# Editing a nanobody against a bacterial transcriptional regulator

The target, a bacterial transcriptional regulator: MNGPTPRNTAAPASREDWHPADIVAALRKAGWSLRRLSVHNNQYPNSFAKALARPWPKAERLIAEAIGIPPEEIWPTRHAKRLERIARRDQRAAEGRASRPRRRSANPSPTA

The starting nanobody (both chains numbered sequentially): QVQLVESGGALVQPGGSLRLSCAASGFTDPPKATRWYRQAPGKEREWVAGMGWSPSATSYEDSVKGRFTISRDDARNTVYLQMNSLKPEDTAVYYCNVRSDGDYWGQGTQVTVSS

Computed backbone of the complex, before any changes:
Amino acid sequence: MNGPTPRNTAAPASREDWHPADIVAALRKAGWSLRRLSVHNNQYPNSFAKALARPWPKAERLIAEAIGIPPEEIWPTRHAKRLERIARRDQRAAEGRASRPRRRSANPSPTA
Amino acid sequence: QVQLVESGGALVQPGGSLRLSCAASGFTDPPKATRWYRQAPGKEREWVAGMGWSPSATSYEDSVKGRFTISRDDARNTVYLQMNSLKPEDTAVYYCNVRSDGDYWGQGTQVTVSS
Repeated sequence: MNGPTPRNTAAPASREDWHPADIVAALRKAGWSLRRLSVHNNQYPNSFAKALARPWPKAERLIAEAIGIPPEEIWPTRHAKRLERIARRDQRAAEGRASRPRRRSANPSPTA
Repeated sequence: QVQLVESGGALVQPGGSLRLSCAASGFTDPPKATRWYRQAPGKEREWVAGMGWSPSATSYEDSVKGRFTISRDDARNTVYLQMNSLKPEDTAVYYCNVRSDGDYWGQGTQVTVSS
């Protein structure tokens, strides 16, 4: 079983999140359903269907595990947005440290 | 102690074949899904192939479809990657990856495809 590729596709081969129907199909081909996966993980039936509509890292990971594809290959847009937020946060932290006024230090970093 | 060990990497000519192994040990529950990644010099690690919870739940990155086949031997807790029709661009360190109570990686095995 391979990841979903729409028949007669003209769309780019990557970079878009999979369509929910394709995710459901891949999961079913792997012997699962969102209902069964939800119940198997002590959730109300169909709870993991919410991951098709909005980010839910735990459900995404479990769906991806069952299919055998990393979640970032199923949801590349969700992944890219998360990486952008992390990079922006790290940049702001680094800029804050670099722009912080400092006197020429009388006590450089401690020695071990 | 959880451990993943890749093996089978070698120097091979273009068009050749290799079979990589990923042996898993020390897991409380046997790993259900296993993935292969690779990292070429100066590049980021990229996903190559994966097997889900069923041995028939296999998926491949586009550039390796039809050339690579993932399989497993549950009795030995080992996942294989059969690589055929190898090309110079397949040169990389190959890693297996298992997710369970954590995200586990092996140390990698070097595959070099060169004349």

All structures and changes in binding described here came from prediction, and none was measured.

## CDR2 and its neighbors

The first mutant, A33V+W53L+A57S, was predicted to be severely damaging. In the starting design, our first baseline, the binder's Trp53 lay against target Trp32, Leu37, Glu65 and Ala66, while its Ala33 and Ala57 touched target Glu65 and Ala30, respectively. The mutant had no reliable pose. Leucine offers less surface than tryptophan, though either alanine replacement could also have been responsible.

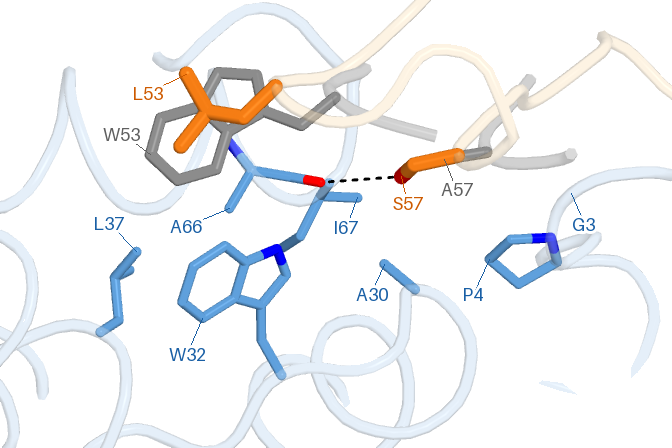
W53L and A57S near target Ala30, Trp32, Leu37 and Ala66, with old side chains in gray, new ones in orange and target residues in blue. Throughout, dashed lines are the polar contacts of just the one model drawn; the text follows the consensus of the predictions, so the two can differ.

G52T+R99L was expected to reduce affinity sharply. The binder's Gly52 had skimmed target residues Glu65 to Gly68, and its Arg99 had formed a salt bridge with target Glu72. Leucine cannot make that bridge, and branched threonine may have been too bulky. The complex could no longer be modelled with confidence.

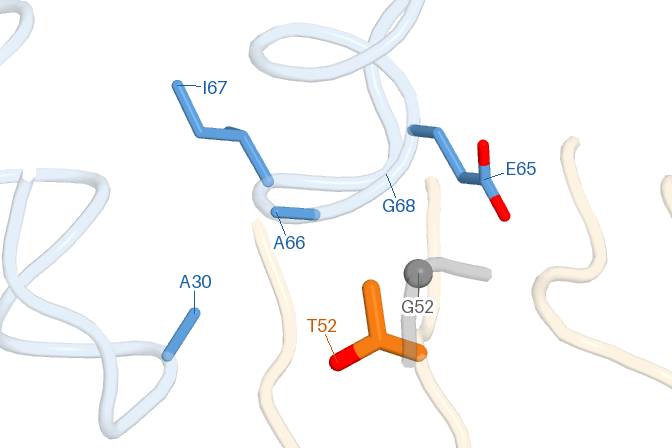
G52T beside target Glu65, Ala66, Ile67 and Gly68.

G50N+W53M+T58L underperformed badly in silico, leaving no dependable pose. Flexible methionine replaced the binder's broad Trp53 ring, and asparagine added a side chain where Gly50 had grazed target Gly68. Both seemed likelier causes than the edit at binder Thr58, which had no stable contact.

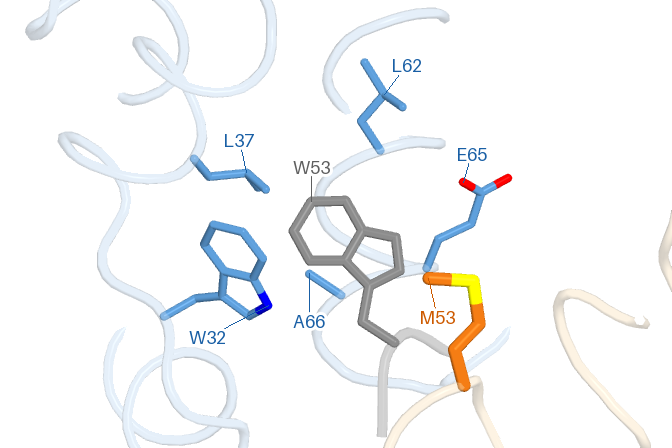
W53M among target Trp32, Leu37, Leu62, Glu65 and Ala66.

Predicted affinity was also far lower for G50T+S59N, whose placement was uncertain. The binder's Gly50 and Ser59 had faced Gly68 and Ile69 in a target loop. Both edits added bulk, perhaps holding that loop away from the nanobody.

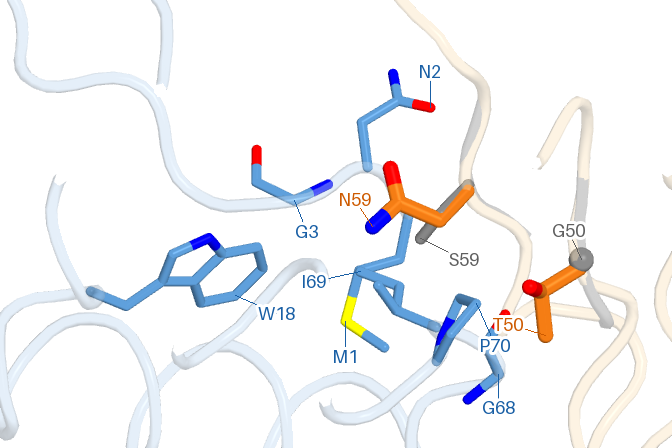
S59N and G50T, overlaid on the baseline pose, near target Gly68, Ile69 and Pro70.

## Facing the target's Gly68–Pro70 loop

For R35D+G50L+R99H, the predicted effect was strongly negative. Binder Arg35 had rested on target Pro70, and binder Arg99 had paired with target Glu72. No credible pose emerged. Removing two positive charges and adding a negative one near the target's glutamates may have been costly, as may placing leucine at binder position 50.

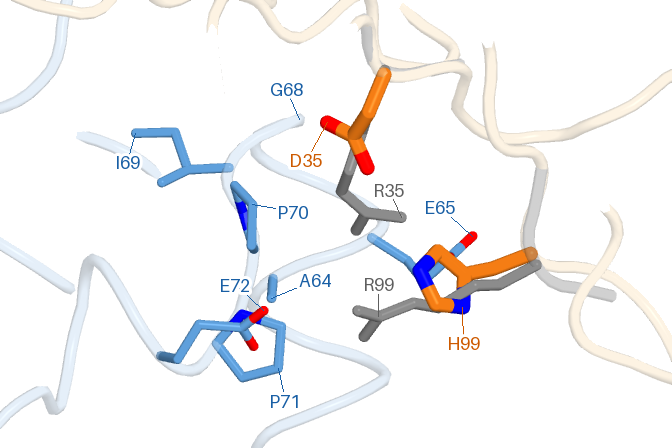
R35D and R99H, overlaid on the baseline pose, near target Glu65, Pro70 and Glu72.

T58S+S59W was predicted to be damaging. The binder's Thr58 had no lasting contact to lose, but its Ser59 had sat against target Ile69, where tryptophan may not have fitted. Without a trustworthy pose, that remained a guess.

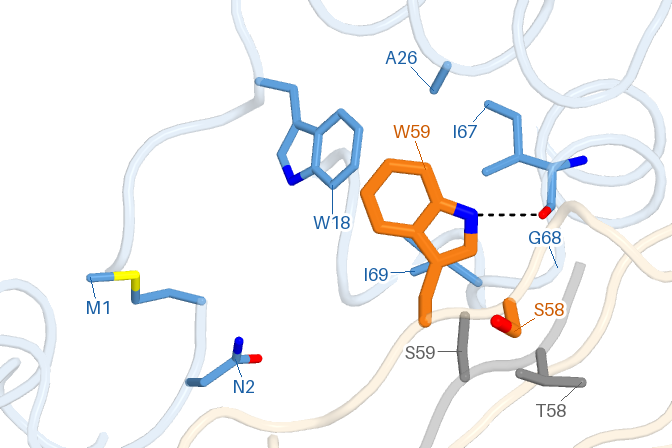
S59W and T58S near target Trp18, Ile67, Gly68 and Ile69.

W53L+R99Y fell far below the baseline in silico and could not be placed reliably. It gave up both the binder's tryptophan beside target Trp32 and Leu37 and its salt bridge to target Glu72, so the two costs could not be separated.

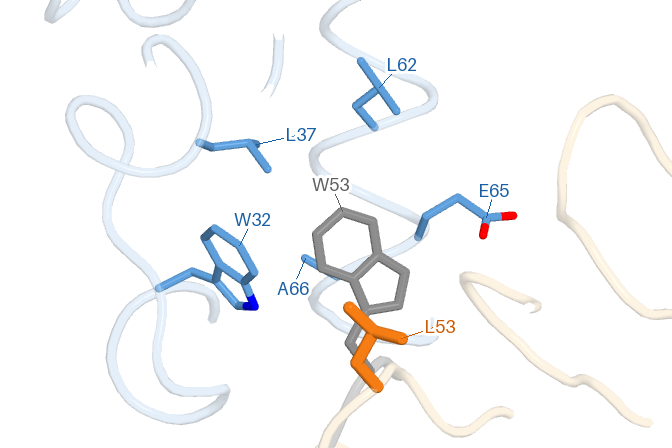
W53L, overlaid on the baseline pose, among target Trp32, Leu37, Leu62, Glu65 and Ala66.

R35Y+M51L+R99Y was expected to enhance affinity greatly, and it became the baseline. Where binder Arg35 had touched only target Pro70, Tyr35 covered Gly68, Ile69 and Pro70 and hydrogen-bonded to the Ile69 backbone. Tyrosine suits such a loop, offering a flat ring for packing and a hydroxyl for exposed backbone.

The binder's Tyr99 lay against Arg61 and Glu65 on a target helix, so the old salt bridge was evidently dispensable here. Binder Leu51, like the methionine before it, only brushed target Gly68, while binder Ser54 gained a hydrogen bond to the backbone of target Ala30. The tyrosines looked the likeliest contributors, though neither was tested alone.

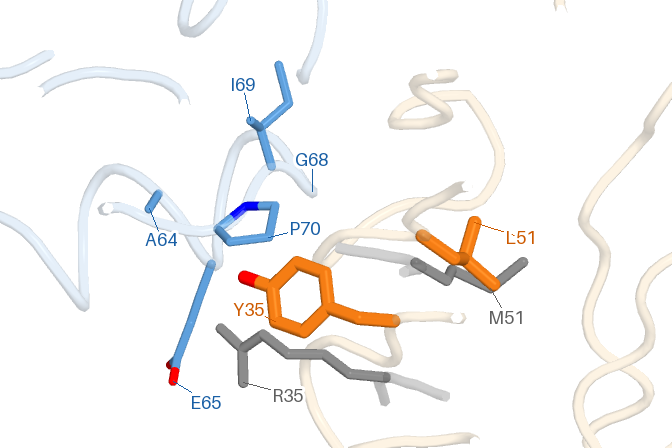
R35Y and M51L near target Glu65, Gly68, Ile69 and Pro70.

## CDR2, CDR3 and the target's helices

With S56A+Y99D, predicted affinity was lower. Binder Asp99 hardly reached target Arg61 and Glu65, which the tyrosine had lain against, and Ala56 lost the serine's faint contact with target Lys29. Aspartate might seem a natural partner for arginine, but it was probably too short, and it brought negative charge toward a glutamate.

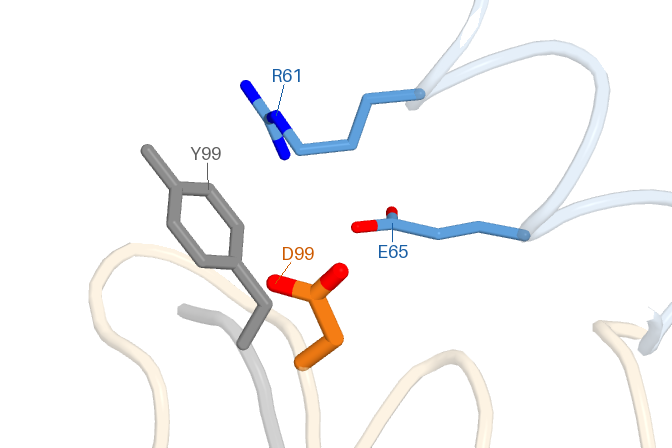
Y99D beside target Arg61 and Glu65.

Y35I+G52Y+A57G was predicted to be highly damaging, with no convincing pose. Isoleucine lacked the ring and hydroxyl that binder Tyr35 had presented to the target loop. Tyrosine at binder position 52 probably crowded target Ala66, and Gly57 lacked the methyl group with which alanine had met target Ala30.

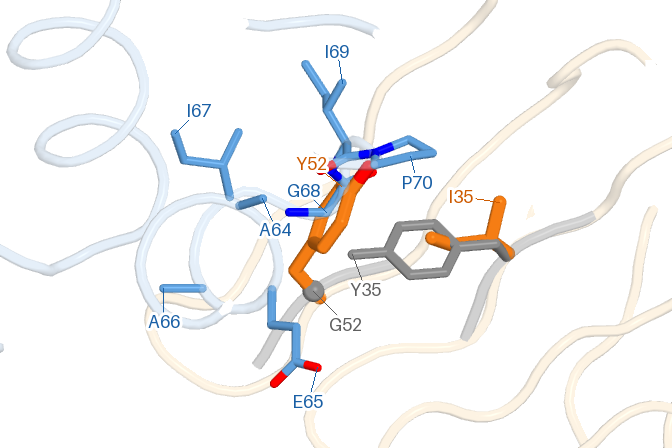
Y35I and G52Y, overlaid on the baseline pose, along target Ala64 to Pro70.

S54F+D103I underperformed in silico. Binder Phe54 leaned on target Gly31 and Trp32, replacing the serine's hydrogen bond to target Ala30, while position 103 made no consistent contact before or after. The nanobody shifted: its Tyr37 reached target Pro70, and its Trp53 gained a backbone-to-backbone hydrogen bond with target Glu65 but stopped packing against Leu37, Leu62 and Glu65. The new contacts apparently did not repay the losses.

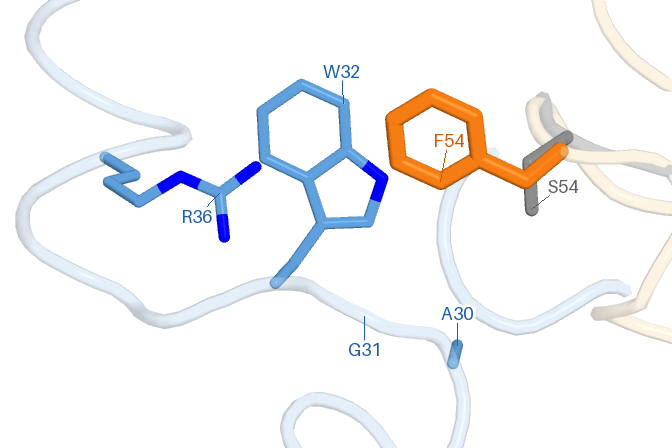
S54F near target Ala30, Gly31, Trp32 and Arg36, with the old binder overlaid on the new pose.

G52A+S100L was predicted to be advantageous and was carried forward as the baseline. Binder Ala52 settled against target Ala66, which glycine had only skimmed, suggesting room for a methyl group. Position 100 had no stable target contact as serine or leucine, so contacts could not explain any part it played.

The pose moved here too. The binder's Lys32 met target Leu62 and Glu65, and its Tyr37 met target Pro70, while its Trp53 left target Trp32, Leu37 and Leu62. Those tryptophan contacts were thus not essential in this arrangement.

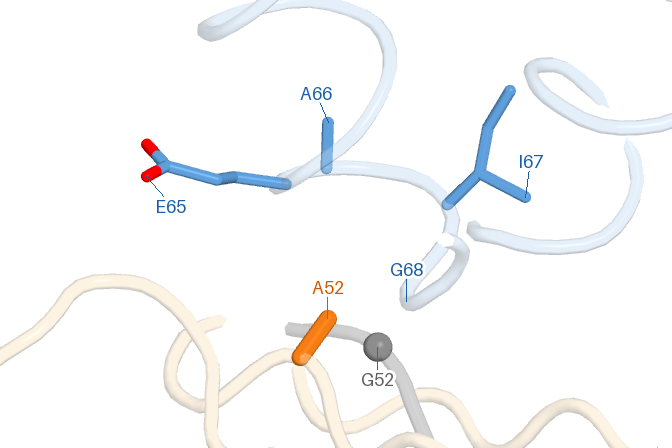
G52A beside target Glu65, Ala66, Ile67 and Gly68.

## CDR1 and the surrounding contacts

The predicted effect of Y35K+G50N+Y99N was heavily negative, and the pose became unreliable. Binder Tyr35 had covered the target's Gly68–Pro70 loop, and Tyr99 had rested on target Arg61. Neither lysine nor asparagine offers a comparable aromatic face, and Asn50 may also have crowded target Gly68.

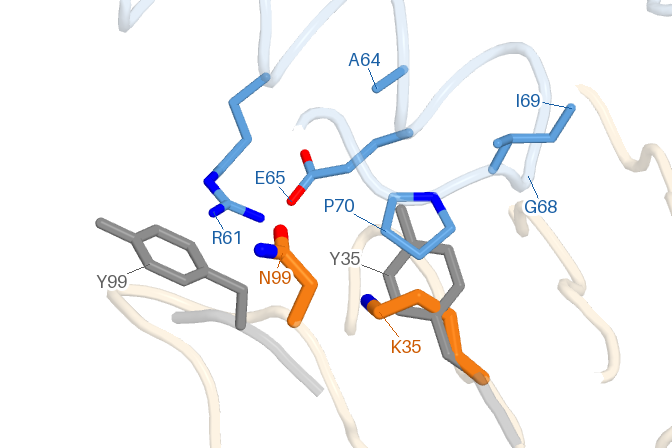
Y35K and Y99N, overlaid on the baseline pose, near target Arg61, Glu65 and Gly68 to Pro70.

Y35R+A52G, which restored two starting residues, was expected to reduce affinity substantially. Binder Arg35 formed a salt bridge with target Glu65 but came close to the like-charged Arg61, and of the loop it kept only Pro70. Binder Gly52 again merely grazed the helix.

As the nanobody shifted, its Trp53 regained target Trp32, Leu37 and Leu62, its Lys32 lost target Leu62 and Glu65, and its Pro55 lost target Trp32. The salt bridge and recovered tryptophan contacts seemingly could not make up for the snug fit that was given away.

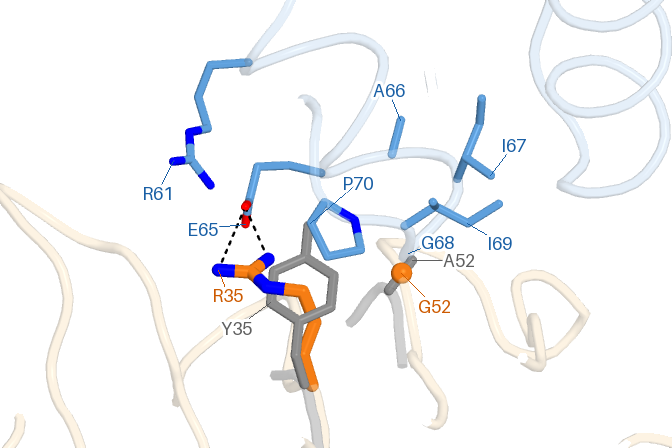
Y35R and A52G near target Arg61, Glu65, Ala66 and Gly68 to Pro70.

K32N+Y35Q+P55V lagged far behind in silico and yielded no firm pose. Asparagine shortened the binder side chain that had reached target Leu62 and Glu65, glutamine removed the ring over the target loop, and valine replaced the rigid proline beside target Trp32. Any of these could have loosened the fit.

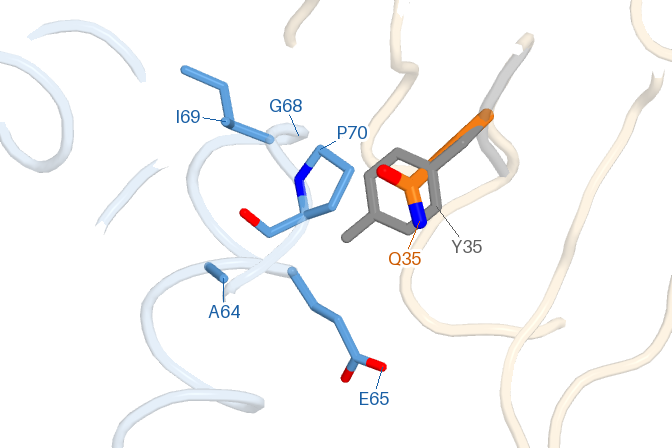
Y35Q, overlaid on the baseline pose, near target Glu65, Gly68, Ile69 and Pro70.

Predicted affinity dropped steeply with K32F+Y35T+A52S, and the binding geometry was unresolved. Threonine retained a hydroxyl at binder position 35 but was probably too short to span the target loop. Phe32 removed the binder's positive charge near target Glu65, and Ser52 put a polar group where a methyl had met target Ala66.

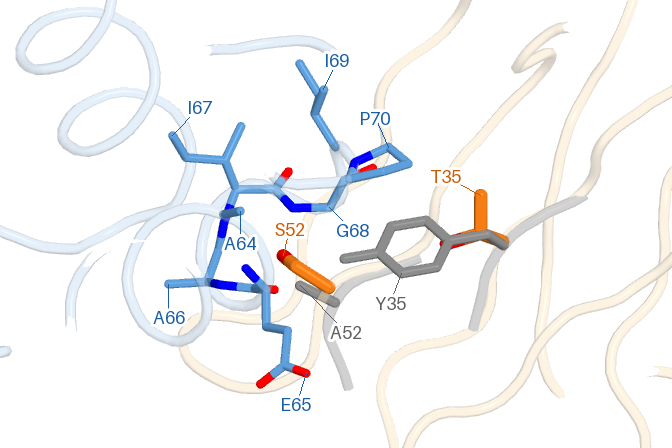
Y35T and A52S, overlaid on the baseline pose, along target Ala64 to Pro70.

Y35R+A52G+P55G was predicted to be very damaging. It repeated the earlier double reversion and also removed the binder proline that touched target Trp32. Unlike the double mutant, it had no well-defined pose, perhaps because another glycine left CDR2 too flexible.

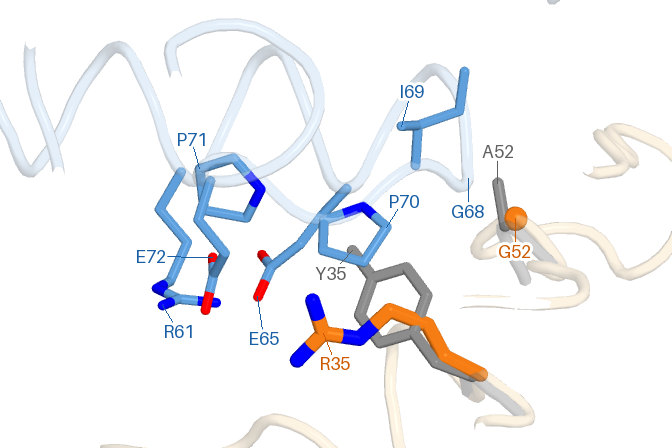
Y35R and A52G, overlaid on the baseline pose, near target Arg61, Glu65 and Gly68 to Glu72.

## The interface as a whole

The best design carried R35Y+M51L+G52A+R99Y+S100L. It far outperformed the start in silico, and its interface was predicted with confidence.

Its sequence: QVQLVESGGALVQPGGSLRLSCAASGFTDPPKATYWYRQAPGKEREWVAGLAWSPSATSYEDSVKGRFTISRDDARNTVYLQMNSLKPEDTAVYYCNVYLDGDYWGQGTQVTVSS

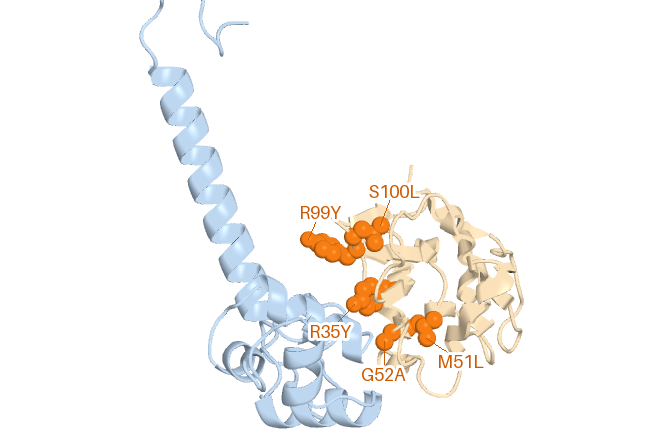
The final complex, with the target in pale blue, the binder in pale orange and side chains that differ from the start as orange spheres.

The predictions favored close packing along the target's Arg61–Ile67 helix and the loop after it. On the binder, they favored tyrosine at 35 to cover target Gly68 to Pro70, supported by framework Tyr37 and Trp47, and tyrosine at 99 against target Arg61. Lys32 and Ala33 completed the contact around target Glu65, with Pro55 against target Trp32.

Where the binder came closest, small side chains were preferred: Gly50 near the loop, Ala52 on target Ala66, Ala57 on target Ala30, and Ser59, which touched target Ile69 and hydrogen-bonded to the Ile67 backbone.

The predictions argued against bulk at binder positions 50, 54 and 59, anything larger than alanine at 52, aspartate at 99, and trading Tyr35 for a nonaromatic residue, even one that made a salt bridge. Because every mutant combined edits, these preferences remained inferences rather than isolated effects.